# Minibinder design review: a Fusarium Ig-like domain-containing protein

The site on this Ig-like domain-containing protein from Fusarium posed a mixed chemical problem. Hydrophobic side chains lay among acidic and basic ones, so a binder had to cover nonpolar surface while accommodating the charges around it.

Target sequence: MSSLPKHFIIVVNGQHVTKPENDRDEIRPAQVGEKPATFELNENRLISGDWAMGCSKLEGQVPGTRTPSLAVFWFRRGQAEELYPVYLKEGDNGPQLRFACNPVDEEGRPLAVLNKQLLCYTSDNSEPGATVEIVPSED

Starting binder, 92 residues: GLVSKGGLLIDVKIREIPSKDPNVKKYDIEVKVFSSKGKLLKRSEYEAEFPASTKRLYVAYDVYPHKGKHVVYIRIVSPAGDVVKIVILVPN

Computed backbone of the complex, before any changes:
């Protein structure tokens, strides 16, 4: 039985995950800010209107790049296949969104934030660093 | 500055802009991607924050093919390792 609301906002360290307002771009870095994005989770795709959010498969293919974290991006919905899936995991304090960070990742990572940029750390010994809340938005 | 990579010309301009928070520096990052003949293919603009102690930013560029497009991948890096990542798809 899922405790995830059909429509929700995401709050990270007391700030809302915000949706891009720019109509011209196909990809934008995901950030926290003042205006909340409204999400739904459909078949392991985290969707907000014409956008999907997740860790990018493209970042994992960049030659010569070695990073302890993956940035979280907004991709246009038509390009959502370029993002790793987002899983729902039921936690002690309600639902958790877990972001896959590689092709075989079935567990996923929680959201973290650094300098207002959303990201996921790739190491098991990484501190989560952020308080993530899922808030129903249909009301 | 302007860099030739992967058959494209890529211009990244980083300009510090005012910040209300004294603990951070804010930057406007403008990216223009041109064909080898100088035609503007894509222009994008981003804001980024770094700690106020940031003294210099470096730009690392990668361009690779993906599903019939060019993927322009740009990392903006401070000496402390703080990174802003930008991904641009350039259609054919």

All structures and binding effects here were inferred by computation, not measured. Each variant was compared with its parent, the best design up to that point.

## Strand 7 and the neighbouring sheet

For the variant with V to F at position 84 and V to L at position 87, both in strand 7, predicted binding strength shrank sharply. Binder V87 had rested against target I27 and F73, while V84 had no steady partner. The complex could not be modelled reliably, leaving the cause unresolved.

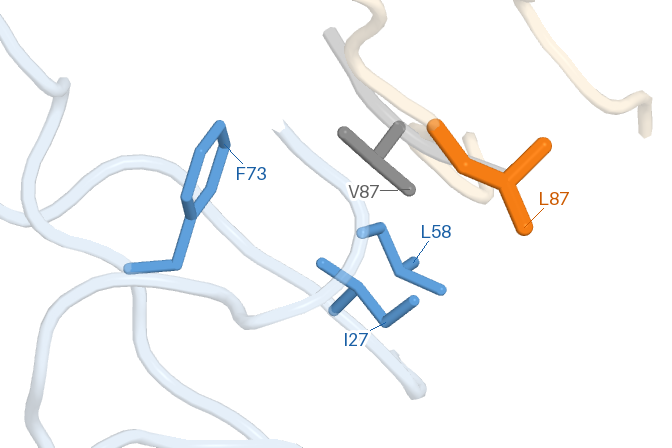
V to L at position 87 near target I27, L58 and F73, with the old side chain gray, the new one orange and target residues blue. Here and below, any dashes link polar atoms that lie close in one sampled model; the text counts only contacts that most of the models share.

As a result of E to M at position 49 and Y to L at position 64, much predicted affinity was lost. In strand 4, E49 had lain against target K116; in strand 5, Y64 had touched target V62 and hydrogen-bonded to the backbone of target L58. No dependable pose emerged, but losing either polar group could have mattered.

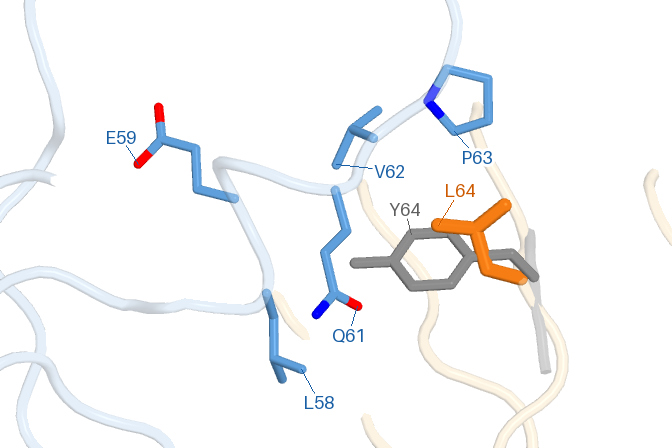
Y to L at position 64, overlaid on the parent's pose near target L58 and V62.

As far as binding the target went, A to E at position 60 with V to L at position 87 was predicted to be highly beneficial. L87 kept target I27 and F73 and also reached L58, as binder L89 now did. Binder D82 gained a hydrogen bond to target N115, while Y64 left target V62. Leucine may have filled the hydrophobic patch better, but it had also appeared in the unsuccessful first variant, and E60 in strand 5 may have contributed despite lacking a steady contact. Both substitutions were carried forward.

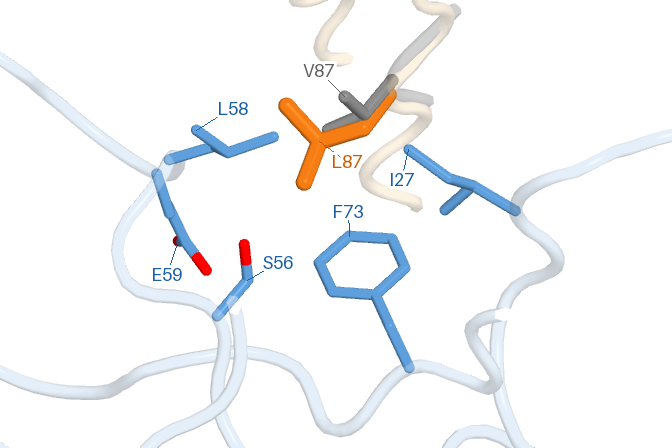
V to L at position 87 beside target I27, L58 and F73.

## The polar rim and the strand 7 flank

For the variant with K to R at position 69 and V to F at position 84, computed binding strength shrank greatly. K69, in strand 6, had only grazed target E26 and Q79, and V84 had leaned on target Q117. The variant found no convincing placement, and these contacts did not explain why.

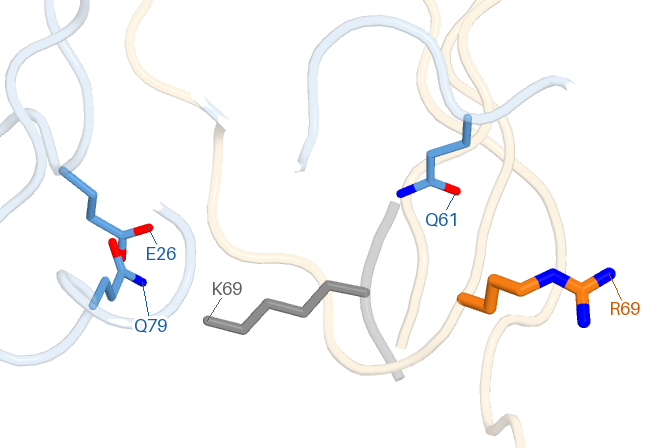
K to R at position 69, overlaid on the parent's pose near target E26 and Q79.

As a result of Y to Q at position 64 and K to H at position 67, modelled affinity fell steeply. Q64 still brushed target L58, but the loop's salt bridges from K67 to target E81 and E82 vanished. The binder shifted, losing hydrogen bonds to target R24, Q31 and N115. Histidine, shorter and mostly uncharged, probably suited that acidic pair poorly, though its effect was not isolated.

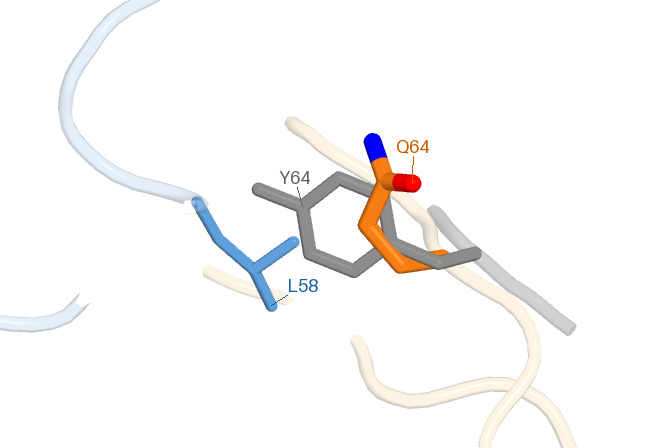
Y to Q at position 64 near target L58, with the parent laid onto the new pose.

For predicted binding, G to D at position 6 with R to E at position 43 was strongly detrimental. Loop residue G6 had made no regular contact, and R43 in strand 4 had skimmed target D25. No reliable complex resulted. Repulsion between the added acids and the target's acidic rim was one possible cause.

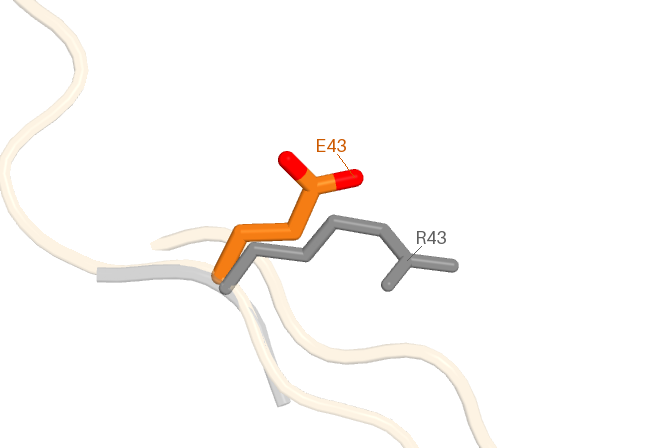
R to E at position 43, overlaid on the parent's pose, with no target residue close enough to draw.

For the variant with S to K at position 4 and V to F at position 84, predicted binding strength grew. Where valine had met only target Q117, the ring also covered P29 and Q31. Binder E60 gained a salt bridge to target R66, V77 settled against that arginine, and K85 added a hydrogen bond to target S69; binder P51 lost target N115. K4, in strand 1, had no steady partner. Broader packing plausibly helped, but F84 had appeared in two poor variants, so any benefit seemed to depend on context. This became the parent.

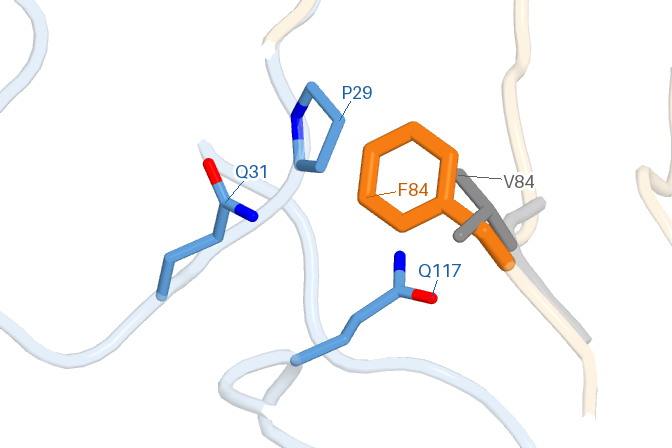
V to F at position 84 against target P29, Q31 and Q117.

## Around target R66 and the acidic edge

As a result of S to E at position 36 and V to I at position 83, predicted affinity was neither gained nor lost. Loop position 36 remained without a partner, and isoleucine in strand 7, like valine, only brushed target R66, L114 and Q117. The parent was retained.

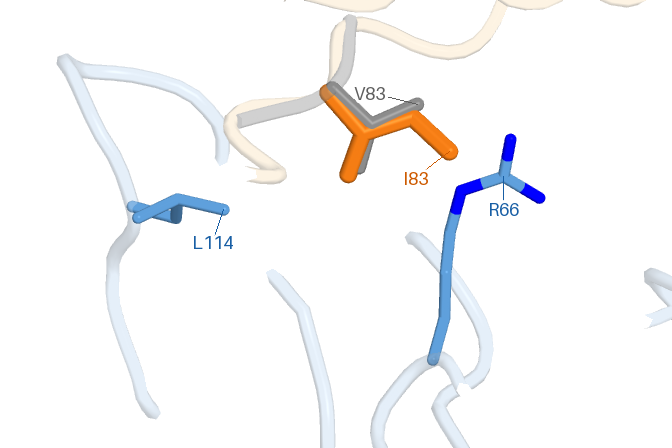
V to I at position 83 near target R66 and L114.

As far as modelled binding went, E to W at position 60 with Y to S at position 64 was severely detrimental. E60 had paired with target R66, and Y64 had hydrogen-bonded to the target backbone at L58 and G60. The pose became uncertain; tryptophan's lack of charge and serine's short reach were both plausible causes.

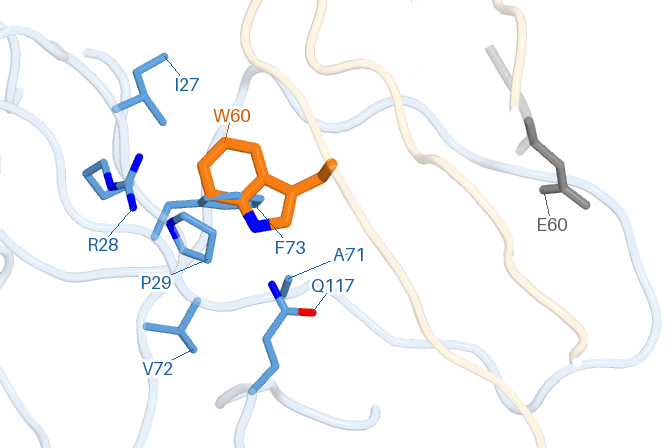
E to W at position 60, overlaid on the parent's pose, with target P29, F73 and Q117.

For the variant with F to Y at position 34 and K to R at position 69, expected binding strength persisted. Position 34, in strand 3, engaged nothing steadily, while R69 turned a glancing contact with target E26 into a salt bridge. Competition from water may have limited its value. Neither substitution was kept.

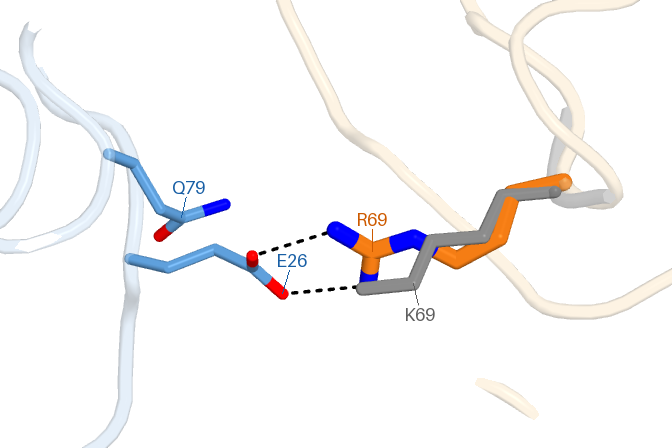
K to R at position 69 beside target E26 and Q79.

As a result of S to K at position 44 and K to Y at position 67, a great deal of computed affinity was lost. S44 in strand 4 had hydrogen-bonded to target D25, and K67 had bridged target E81 and E82. No trustworthy pose remained. This second poor result without K67 suggested that its charge mattered, although a long lysine might also have fitted badly at 44.

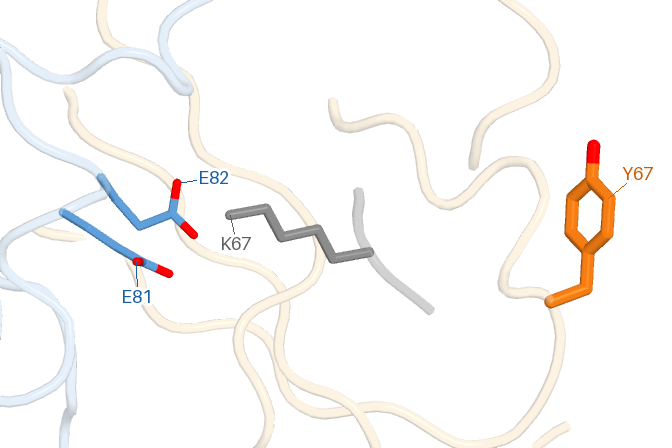
K to Y at position 67, overlaid on the parent's pose near target E81 and E82.

For predicted binding, V to A at position 77 with G to E at position 81 was neutral. Alanine in strand 6 gave up most of valine's contact with target R66, while the new glutamate in strand 7 lay against that arginine and hydrogen-bonded to target T67. The effects may have cancelled, and the parent stayed.

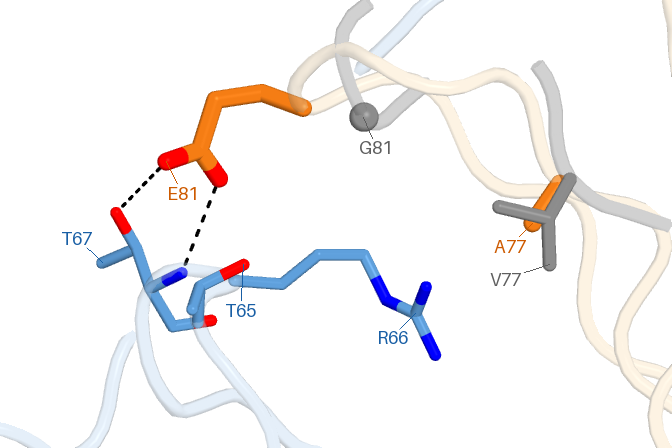
G to E at position 81 and V to A at position 77 near target T65, R66 and T67.

## The central patch and the target K116 loop

For the variant with K to H at position 85 and I to F at position 86, both in strand 7, modelled binding strength shrank drastically. H85 kept contact with target A71 and the backbone hydrogen bond to Q117, but lost lysine's salt bridge to target E59 and hydrogen bonds to S69. F86 merely grazed target P29 and F73, and binder E60 parted from target R66. Losing lysine's polar network seemed the likelier cause.

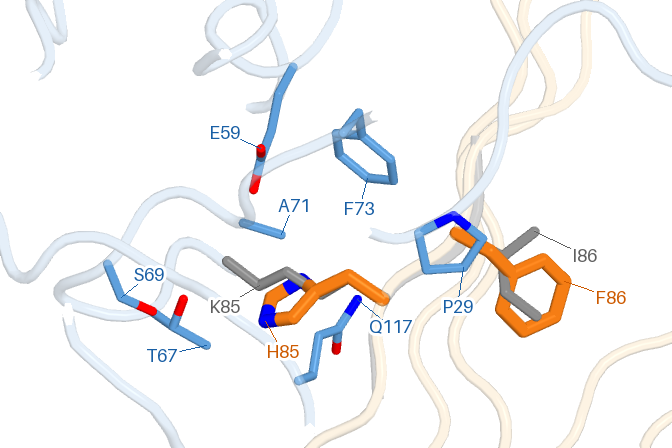
K to H at position 85 and I to F at position 86 among target E59, S69, F73 and Q117.

As a result of A to E at position 48 and L to Y at position 89, computed affinity was essentially unchanged. Previously unengaged, position 48 in strand 4 now hydrogen-bonded to target Q31 and the backbone of K116 and Q117. Y89 in strand 7 kept target I27 and L58 and added E26 and Q79. The cost of stripping water from polar groups may have offset these contacts. Neither substitution was adopted.

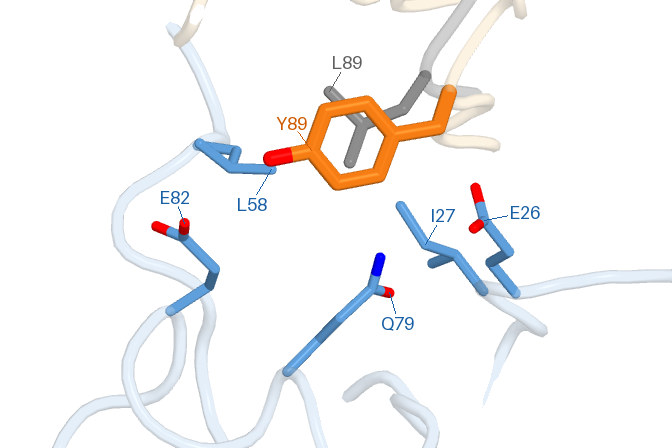
L to Y at position 89 near target E26, I27, L58 and Q79.

As far as binding went, E to M at position 60 with F to N at position 84 was predicted to be very detrimental. The substitutions removed the charge facing target R66 and the ring covering target P29, Q31 and Q117. No credible pose was obtained, and either loss could have been responsible.

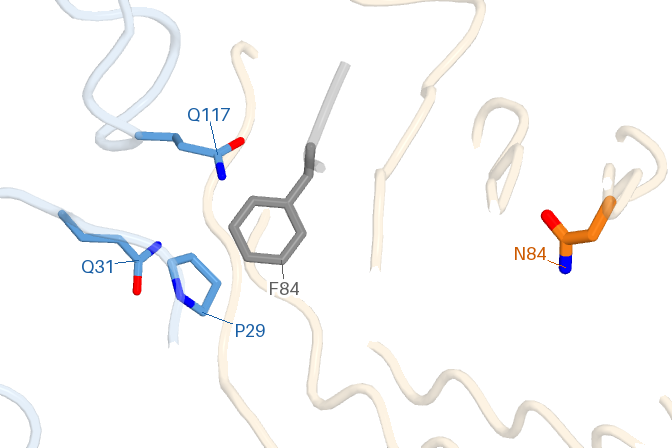
F to N at position 84, overlaid on the parent's pose near target P29, Q31 and Q117.

For the variant with E to P at position 49 and F to N at position 50, predicted binding strength shrank. Proline touched target N115 and K116 but lacked glutamate's salt bridge to K116, and binder D82 lost its hydrogen bond to N115. Position 50 still only skimmed target N115. Proline, having no backbone NH, may also have disturbed strand 4.

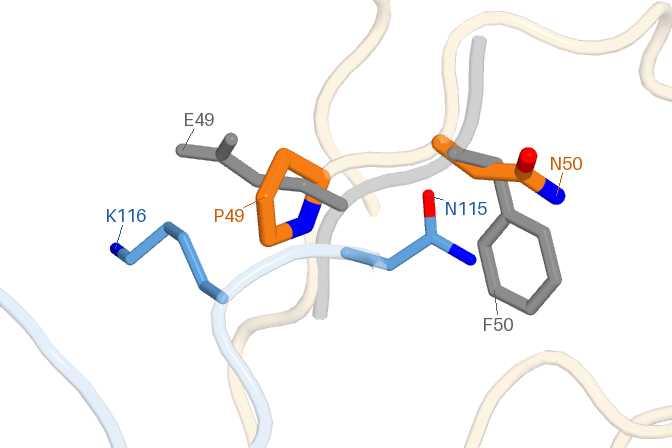
E to P at position 49 and F to N at position 50 beside target N115 and K116.

As a result of F to N at position 84 and L to F at position 87, much expected affinity was lost. N84 held none of the ring's contacts, and F87 kept target I27 and F73 but lost L58 and E59. The binder moved, separating its E60 from target R66. Lost packing at 84, excess bulk at 87, or both could have caused this.

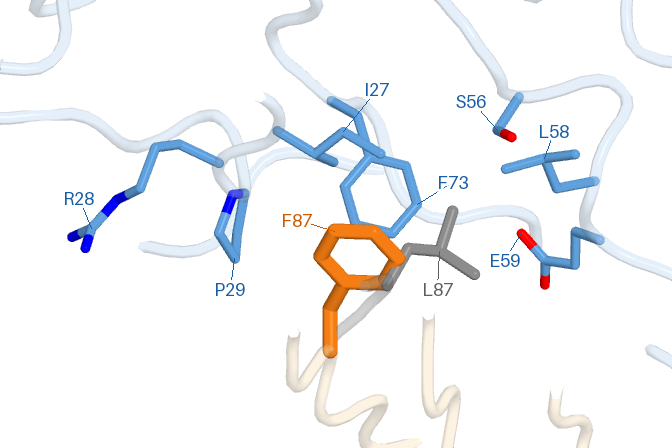
L to F at position 87 among target I27, L58, E59 and F73.

For predicted binding, E to N at position 49 with Y to S at position 64 was heavily detrimental. E49 had formed a salt bridge with target K116, and Y64 had reached the target backbone at L58 and G60. The binder could not be placed with confidence. Every replacement of Y64 fared badly, suggesting that its ring and reach mattered, though none was tested alone.

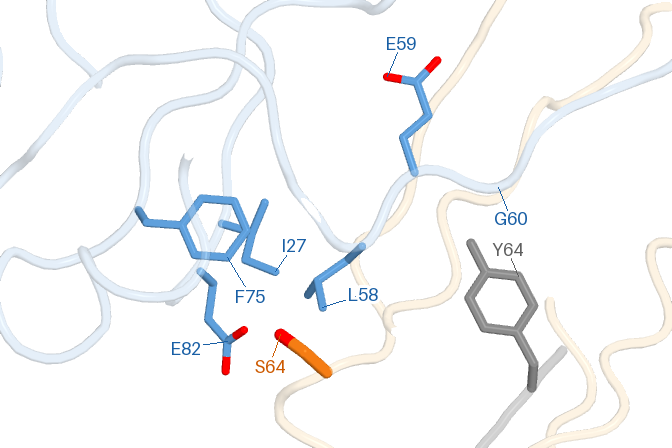
Y to S at position 64, overlaid on the parent's pose near target L58, E59 and G60.

## The whole interface

The best design carried S to K at position 4, A to E at position 60, V to F at position 84 and V to L at position 87. Its modelled interface was confident, and it was predicted to bind far better than the start.

Final sequence: GLVKKGGLLIDVKIREIPSKDPNVKKYDIEVKVFSSKGKLLKRSEYEAEFPASTKRLYVEYDVYPHKGKHVVYIRIVSPAGDVFKILILVPN

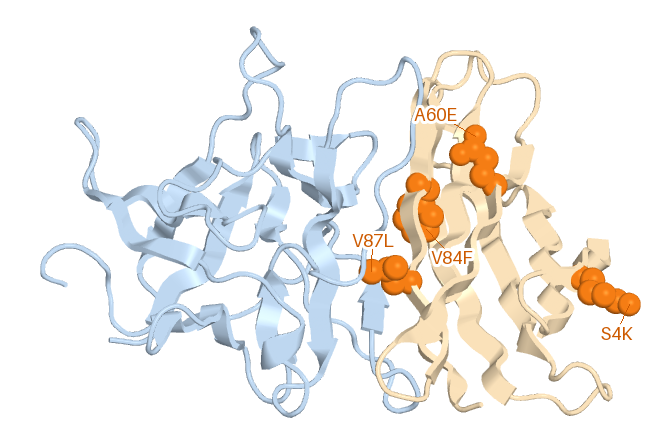
The final complex, with the target pale blue, the binder pale orange and side chains differing from the start as orange spheres.

The predictions favored a hydrophobic centre surrounded by matched charges. Binder L87 covered target I27, L58 and F73, with leucine or tyrosine alongside at 89, and an aromatic ring at 84 spanned target P29, Q31 and Q117 in this background. Lysines at binder positions 67 and 85 suited target E81/E82 and E59 respectively, while glutamates at 49 and 60 suited target K116 and R66. Binder Y64 hydrogen-bonded to the target backbone, and strand 4 ran along target D25, R28 and Q31.

Because substitutions came in pairs, these individual preferences remained inferences. The predictions argued against removing those charges, shortening Y64, or placing asparagine at 84, and more tentatively against phenylalanine at 87 or acid near target D25. Extra polar contacts at the rim brought no clear predicted gain.